The binder in this design run covered a largely helical surface on a DsrE/DsrF-like family protein from Alcanivorax. The patch mixes methionine, leucine and phenylalanine side chains with acidic and polar ones, and it spreads onto neighboring strands and loops.

Target sequence: MANHTLYIATGSHPFSSQFQEMLDMLLTGAAFGQATTLWLTPPALATLKLCPNDTLMQLADFGVRCVTEKPGRGENTTAATPCPVSADPLGYDELLSLRTQCDQILVF

The starting design was a 67-residue minibinder with four strands followed by a helix: SNYEVLLETDEKIVIMRRVRDKRGRPRLAIEVYDKKSGELVLEVLPRPSAKKRYKEFFDFMEKQLNQ

Predicted structure:
């Protein structure tokens, strides 16, 4: 079974280099052959919509899986802005399972 | 032309070397090569302050591969 690294994007400031630094490391690992998942939390999605990032276009080329948090039943789920990358919406139990399957978790 | 190998497998090698970007700012070049083709698969240019983080990242990955 391949080792799996999870990157959690917690919401970079719009002009922060922290998000780019995360993407650089994530791509480096994926290019080396690491199984890689990027979890884009709601604040990180909001930041991306304000500050689009060209590096996101490379994620699929290296087989990186992107996931987001599935909205709760009673939440306003008609998000005004679409996710800028293809991502799988996961529920709470799925996110917990993902975290437990990963050998390394990096939070940015 | 000093460089450091961060990790090597049968198929890939990751190296780190100090460079300067187009504006003269110091950067680390983190480069992943495919050993069979000799091609550069990815290059990223993090700030020099990321050196420890990249070394730790690949050290951890090396331990996982040896298990």
């Amino acid at each position: 079974m391949a080792n799996h690294t999870l990157y959690i994007a917690t919401g970079s400031h719009p002009f922060s280099s922290q998000f780019q630094e995360m993407l650089d490391m994530l791509l480096t690992g994926a290019a080396f052959g690491q199984a890689t998942t990027l979890w884009l939390t709601p604040p990180a999605l909001a930041t991306l919509k304000l500050c689009p990032n060209d590096t996101l276009m490379q994620l699929a080329d290296f087989g990186v899986r992107c996931v987001t948090e599935k909205p709760g039943r009673g939440e306003n789920t008609t998000a005004a802005t679409p996710c800028p990358v293809s991502a799988d919406p996961l529920g709470y139990d799925e996110l917990l399972s993902l975290r437990t399957q990963c050998d390394q978790i990096l939070v940015f | 032309s000093n460089y450091e190998v961060l990790l090597e497998t049968d198929e890939k090698i990751v190296i780190m070397r100090r460079v300067r970007d187009k504006r003269g700012r110091p950067r680390l070049a983190i480069e992943v090569y495919d050993k069979k083709s000799g091609e550069l698969v990815l290059e990223v240019l993090p700030r020099p302050s990321a050196k420890k983080r990249y070394k730790e990242f690949f050290d951890f990955m090396e331990k996982q591969l040896n298990q």

Every structure and outcome described here was predicted by a model, and none has been tested experimentally. A script chose the changes, and each variant was made from the parent, meaning the best design up to that point.

The first variant combined K12R and L42Y in the binder's strands. K12 lay against target F32, and L42 against target L27, T28, A31 and F62. Predicted affinity decreased. Both new residues kept those partners, and R12 added a hydrogen bond to the backbone of target A31. Elsewhere, binder V41 traded target F62 for A31, and binder M61 lost target F32. The larger side chains may have disturbed nearby packing in this parent, though neither can be singled out.

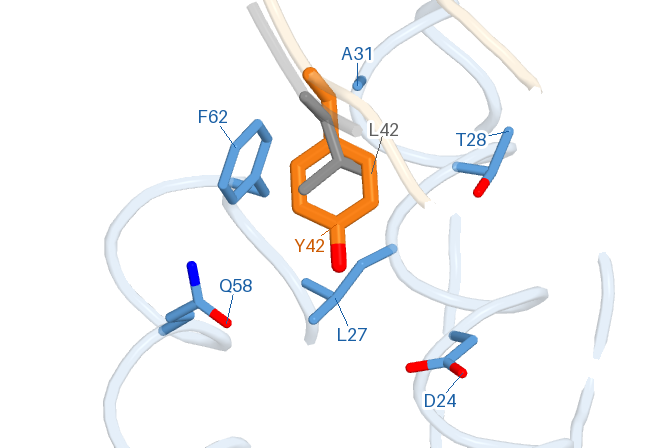
L42Y beside target L27, T28, A31 and F62, with the old side chain in gray, the new one in orange and target residues in blue. Throughout, dashed lines are the polar contacts of just the one model drawn; the text counts only contacts that most of the models share.

F57Y and F58D altered neighbors on the binder's helix. F57 touched target M25, G29, Q34 and L106, while F58 covered target T28 and F32. The variant came out far behind, and the model could not place it reliably. A likely cause is the aspartate, since a charge is costly to bury where a nonpolar ring used to sit, but the tyrosine may have contributed.

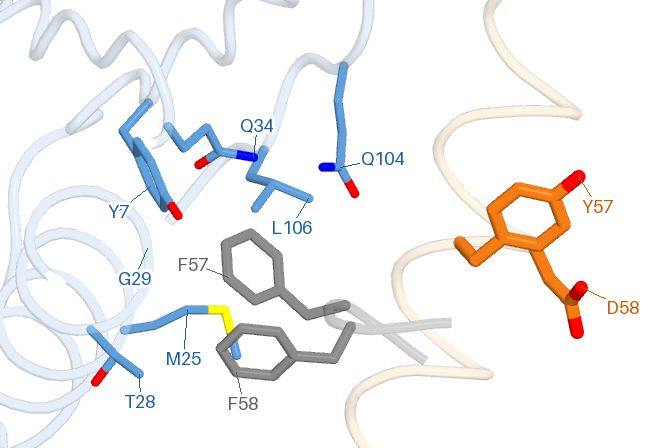
F57Y and F58D laid onto the parent's pose, near target M25, T28, G29, Q34 and L106.

Next, R47S shortened a loop residue that grazed target S17, and F58W enlarged the ring over target T28 and F32. The calculation strongly disfavored the pair, and no dependable binding arrangement emerged. Tryptophan may be too bulky for this spot despite being aromatic, although the lost arginine could also matter.

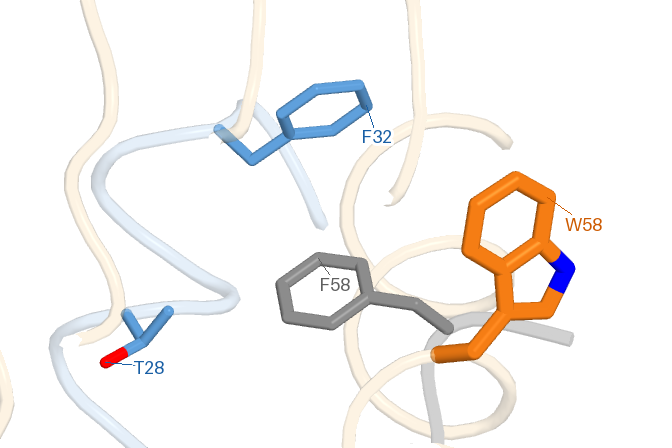
F58W laid onto the parent's pose, with target T28 and F32.

In the strands, I30L changed a residue with only a glancing contact to target T28, and V44S one that rested on target D24. This variant fell behind in the prediction. S44 still met D24, but L30 had no stable partner. Binder V32 and L42 both lost target A31, and binder Y54 lost its hydrogen bond to target M25. Looser packing probably outweighed the gains, which included a hydrogen bond from binder R47 to target S17.

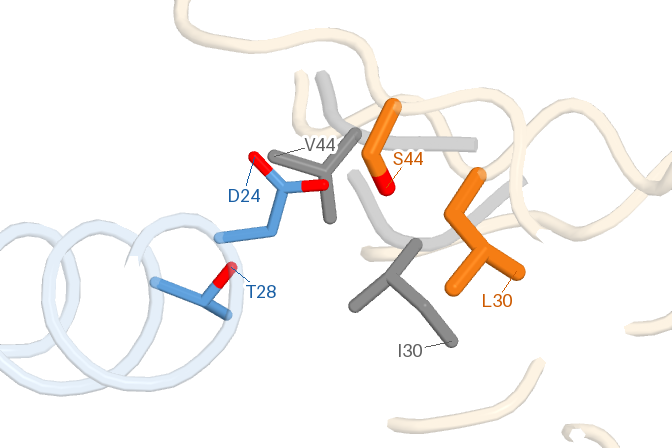
V44S and I30L beside target D24 and T28.

Y54Q came with F58V. On the binder's helix, Y54 lay against target M25 and T28 and hydrogen-bonded to the M25 backbone, while F58 met target T28 and F32. Predicted affinity decreased sharply, and the binder's position became uncertain. Removing both rings plausibly left too little nonpolar surface to seat the helix.

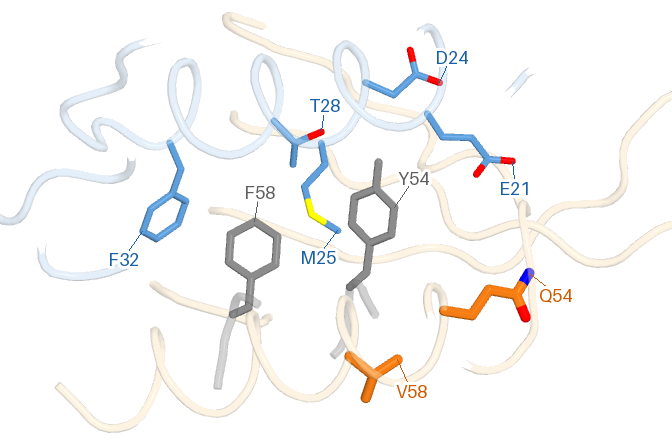
Y54Q and F58V laid onto the parent's pose, near target M25, T28 and F32.

R47I replaced the loop arginine that skimmed target S17, and F60L the helix phenylalanine touching target Q104. The prediction was essentially unchanged, so the starting design remained the parent. I47 leaned on target E21 and made a backbone hydrogen bond with it, to no evident net benefit. L60 still reached Q104, suggesting that this contact did not require a ring.

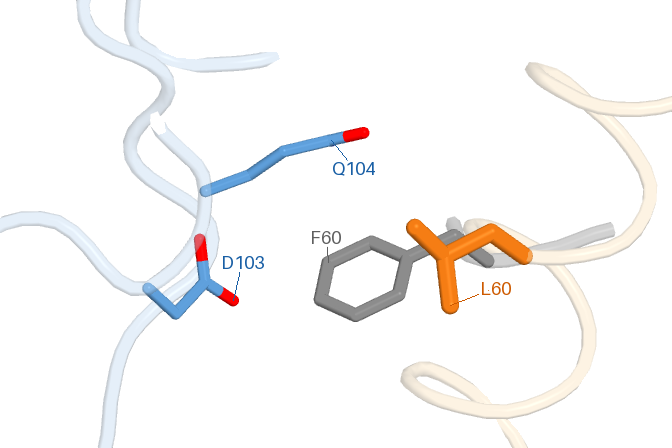
F60L next to target D103 and Q104.

L7A trimmed a strand residue lying on target F32, and Y54F removed the hydroxyl from the tyrosine that bonded to the backbone of target M25. The variant came out ahead and became the parent. A7 still touched F32, and F54 sat against target D24 and M25. Binder V44 now reached target T28, binder M61 reached target G29, and binder L65 reached F32. The smaller side chains may have let the surfaces settle together, but the gain cannot be assigned to either change alone.

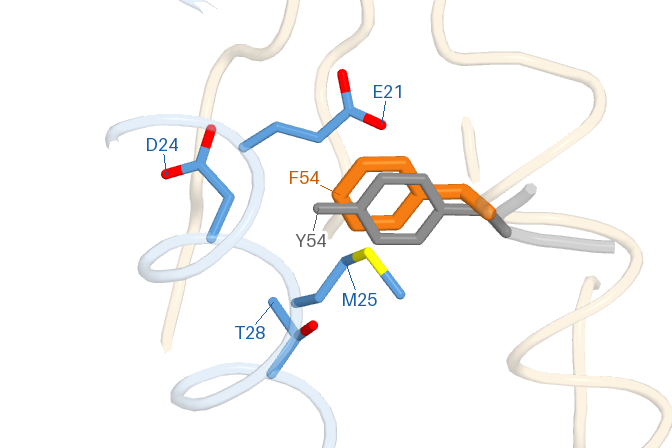
Y54F among target E21, D24, M25 and T28.

On this new parent, K12I replaced the lysine against target F32. R53W replaced a helix arginine that formed a salt bridge with target E21 and lay along target M25 and F108. Predicted affinity dropped steeply, leaving no trustworthy model of the complex. Both changes removed positive charge from a binder facing an acidic patch, and a rigid tryptophan may also fit poorly where a flexible arginine had been.

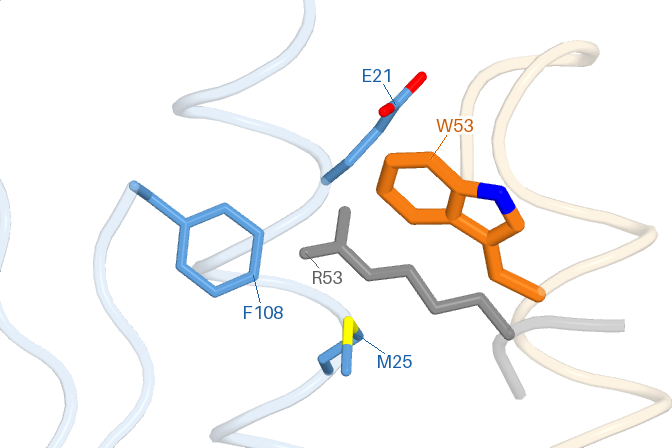
R53W with target E21, M25 and F108.

V14A shrank another strand residue on target F32, while R47K swapped the loop residue at the fringe of target S17. The calculation had no real preference, and the parent stayed. A14 kept its contact with F32, and K47 hydrogen-bonded to S17. Both positions appeared to tolerate these mild substitutions.

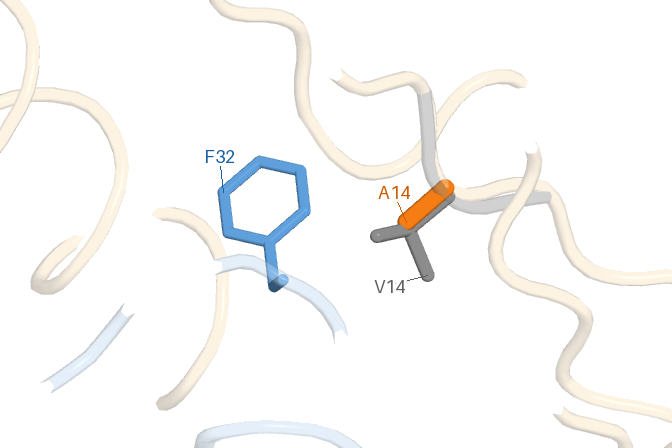
V14A beside target F32.

F54Q and M61K both fell on the helix, where F54 touched target D24 and M25, and M61 touched target G29, F32 and Q34. The pair came out far behind, with no convincing placement on the target. A polar amide and a charged amine were probably poor substitutes on a face that had been shielding nonpolar surface from water.

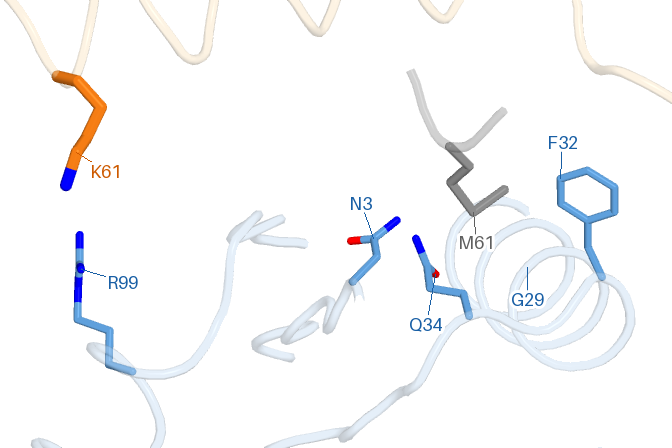
M61K laid onto the parent's pose, near target G29, F32 and Q34.

Along the side of the helix, F60Y changed the residue against target Q104, and Q64E the one against target N3. Predicted affinity held about level, and neither change was kept. Both contacts survived. Y60 added a hydrogen bond to target D103, but E64 brought a negative charge near that same aspartate, so the effects may have cancelled.

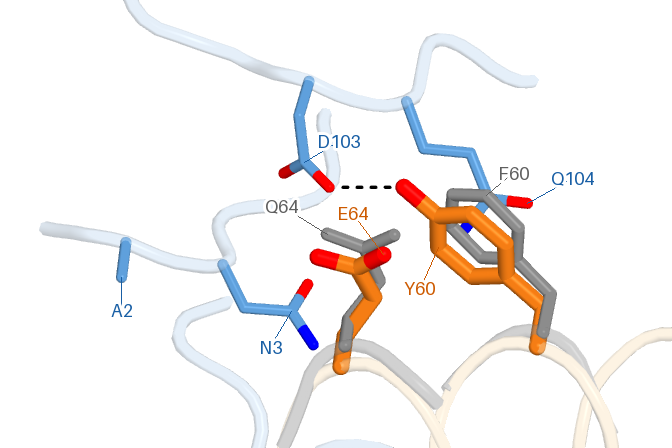
F60Y and Q64E near target N3, D103 and Q104.

A7W was paired with F58I. Both original residues touched target F32, and F58 also covered target T28. The calculation heavily disfavored this variant. W7 reached target F32 and G33, I58 kept only F32, and binder T9 and K12 lost their hold on F32. The tryptophan may have crowded its neighbors away, while the branched isoleucine may have filled the space of a flat ring poorly.

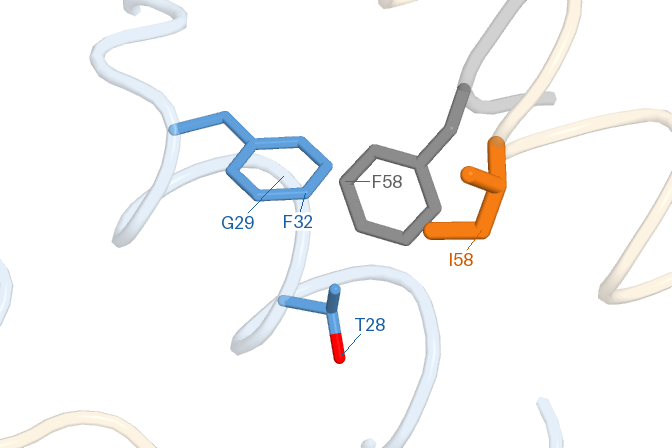
F58I with target T28, G29 and F32.

L45N altered a loop residue that scarcely met target D24, and F57Q replaced a ring that in this parent touched target Y7, M25, G29 and L106. Predicted affinity increased, and both changes were carried into a new parent. N45 remained marginal, and Q57 touched only M25. However, binder A50 now met target E21, and binder Q64 hydrogen-bonded to target Q34 and D103. Losing the ring may have let the helix shift toward these partners, though a contribution from the loop change cannot be excluded.

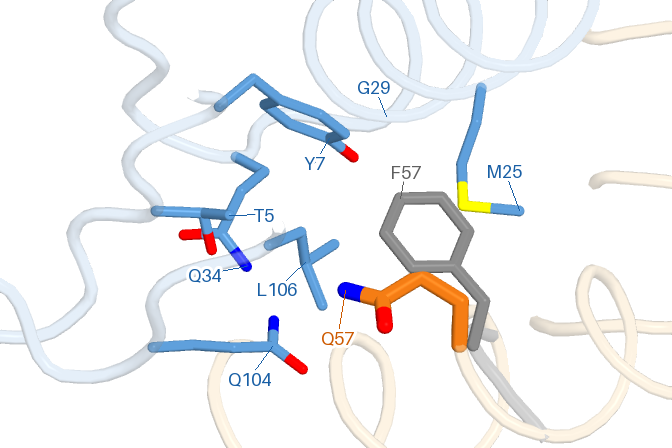
F57Q among target Y7, M25, G29, Q34 and L106.

K12R then returned alongside F54Y, changing the lysine on target F32 and the phenylalanine on target D24 and M25. The result was a near tie, which left the parent in place. R12 hydrogen-bonded to the backbone of target A31, and Y54 to that of M25. Losses elsewhere, including the salt bridge from binder R53 to target E21, may have offset those bonds.

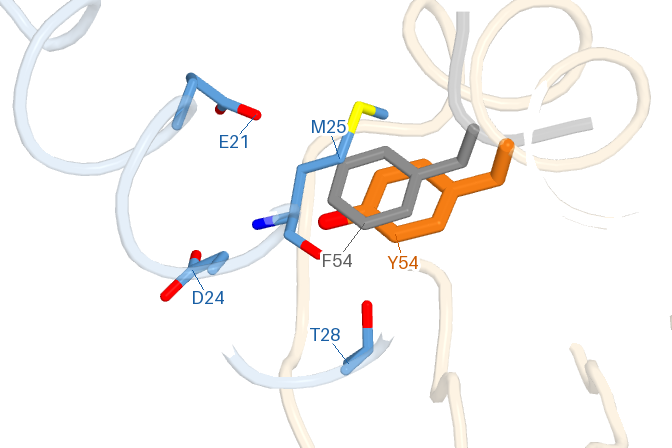
F54Y beside target E21, D24, M25 and T28.

F54Y was also tried with L42Y, again changing the ring on target D24 and M25, along with the leucine on target L27, T28, A31 and F62. Predicted affinity hardly moved, and the parent was retained. Y42 lost A31 but hydrogen-bonded to target Q58, and Y54 bonded to the M25 backbone. Binder Q64 lost its bond to target Q34, so the variant seemed to exchange interactions of similar worth.

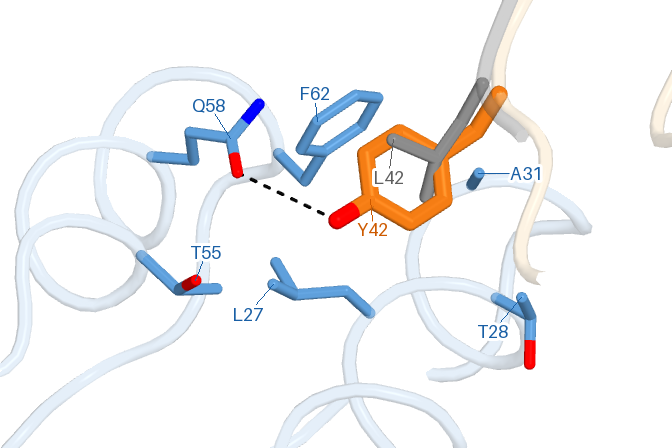
L42Y among target L27, T28, A31, Q58 and F62.

A7L restored the original leucine against target F32, and Q57L made the residue touching target M25 nonpolar. This combination came out behind. Each leucine kept its predecessor's partner, but binder V32 and V44 lost target T28, and binder Q64 lost its bond to target Q34. One or both leucines may have nudged the binder out of its closer fit.

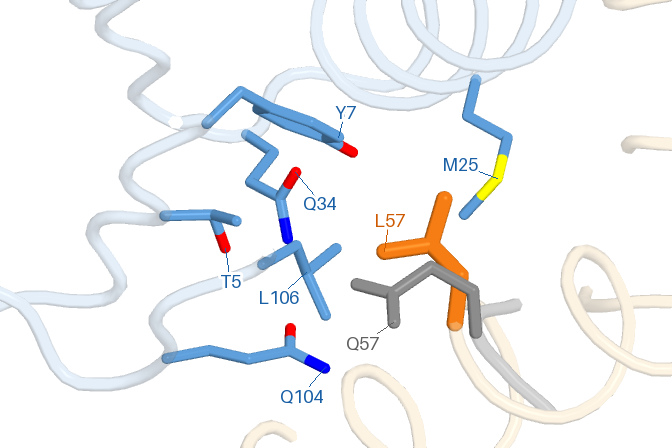
Q57L near target Y7, M25, Q34 and L106.

Another variant joined F54Y with F58M. F54 lay on target D24 and M25, and F58 on target T28, G29 and F32. The calculation rated it about even with the parent, and it was not adopted. Y54 bonded to the M25 backbone and touched T28. M58 retained only T28, while binder E62 picked up F32. A flexible, nonpolar methionine could apparently stand in for the ring, at least alongside Y54.

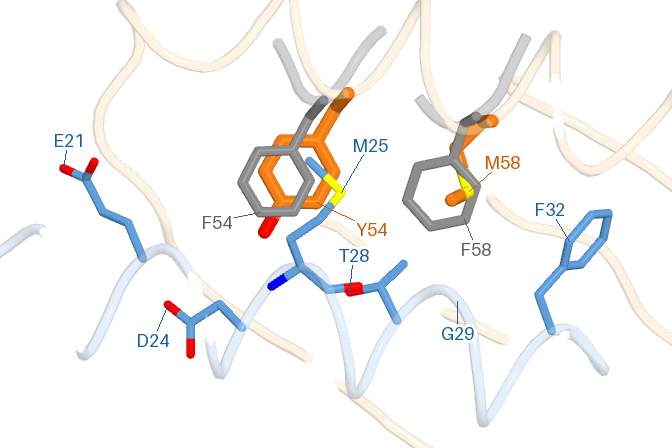
F54Y and F58M with target D24, M25, T28, G29 and F32.

The best design overall carried L7A, L45N, Y54F and F57Q. It came out ahead of the start, with a confidently predicted interface.

Final sequence: SNYEVLAETDEKIVIMRRVRDKRGRPRLAIEVYDKKSGELVLEVNPRPSAKKRFKEQFDFMEKQLNQ

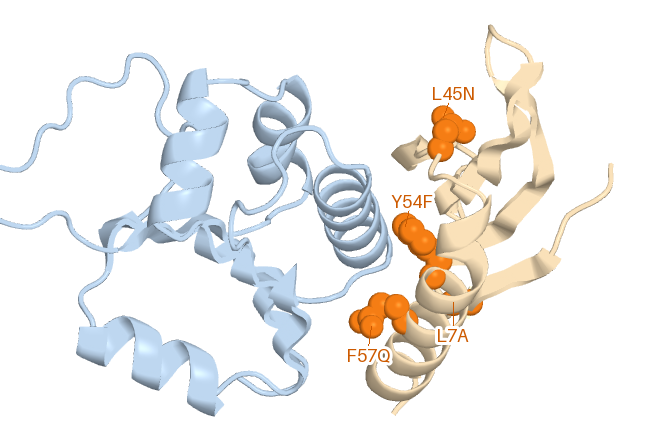
The final complex, with the target in pale blue, the binder in pale orange and side chains that differ from the start as orange spheres.

The predictions favored a binder that surrounds target F32 and covers the helix surface around target M25 and T28. On the binder's helix, that meant phenylalanine or tyrosine at 54, phenylalanine or perhaps methionine at 58, and a nonpolar residue such as methionine at 61. In the binder's strands, V32, V41, L42 and V44 covered the patch around target T28, A31 and F62, and the leading designs had a small alanine at 7 beside F32. Polar residues suited the borders, with binder R53 paired to target E21, binder Q64 bonded to target Q34 and D103, and glutamine at binder position 57. Binder positions 14, 47 and 60 allowed some variation.

Because changes came in pairs, these preferences are inferences. The calculation most disfavored variants that put glutamine at binder position 54, a charge at 58 or 61, valine or isoleucine at 58, or tryptophan at 7, 53 or 58. An added hydrogen bond was often not enough to increase predicted affinity when contacts elsewhere were lost.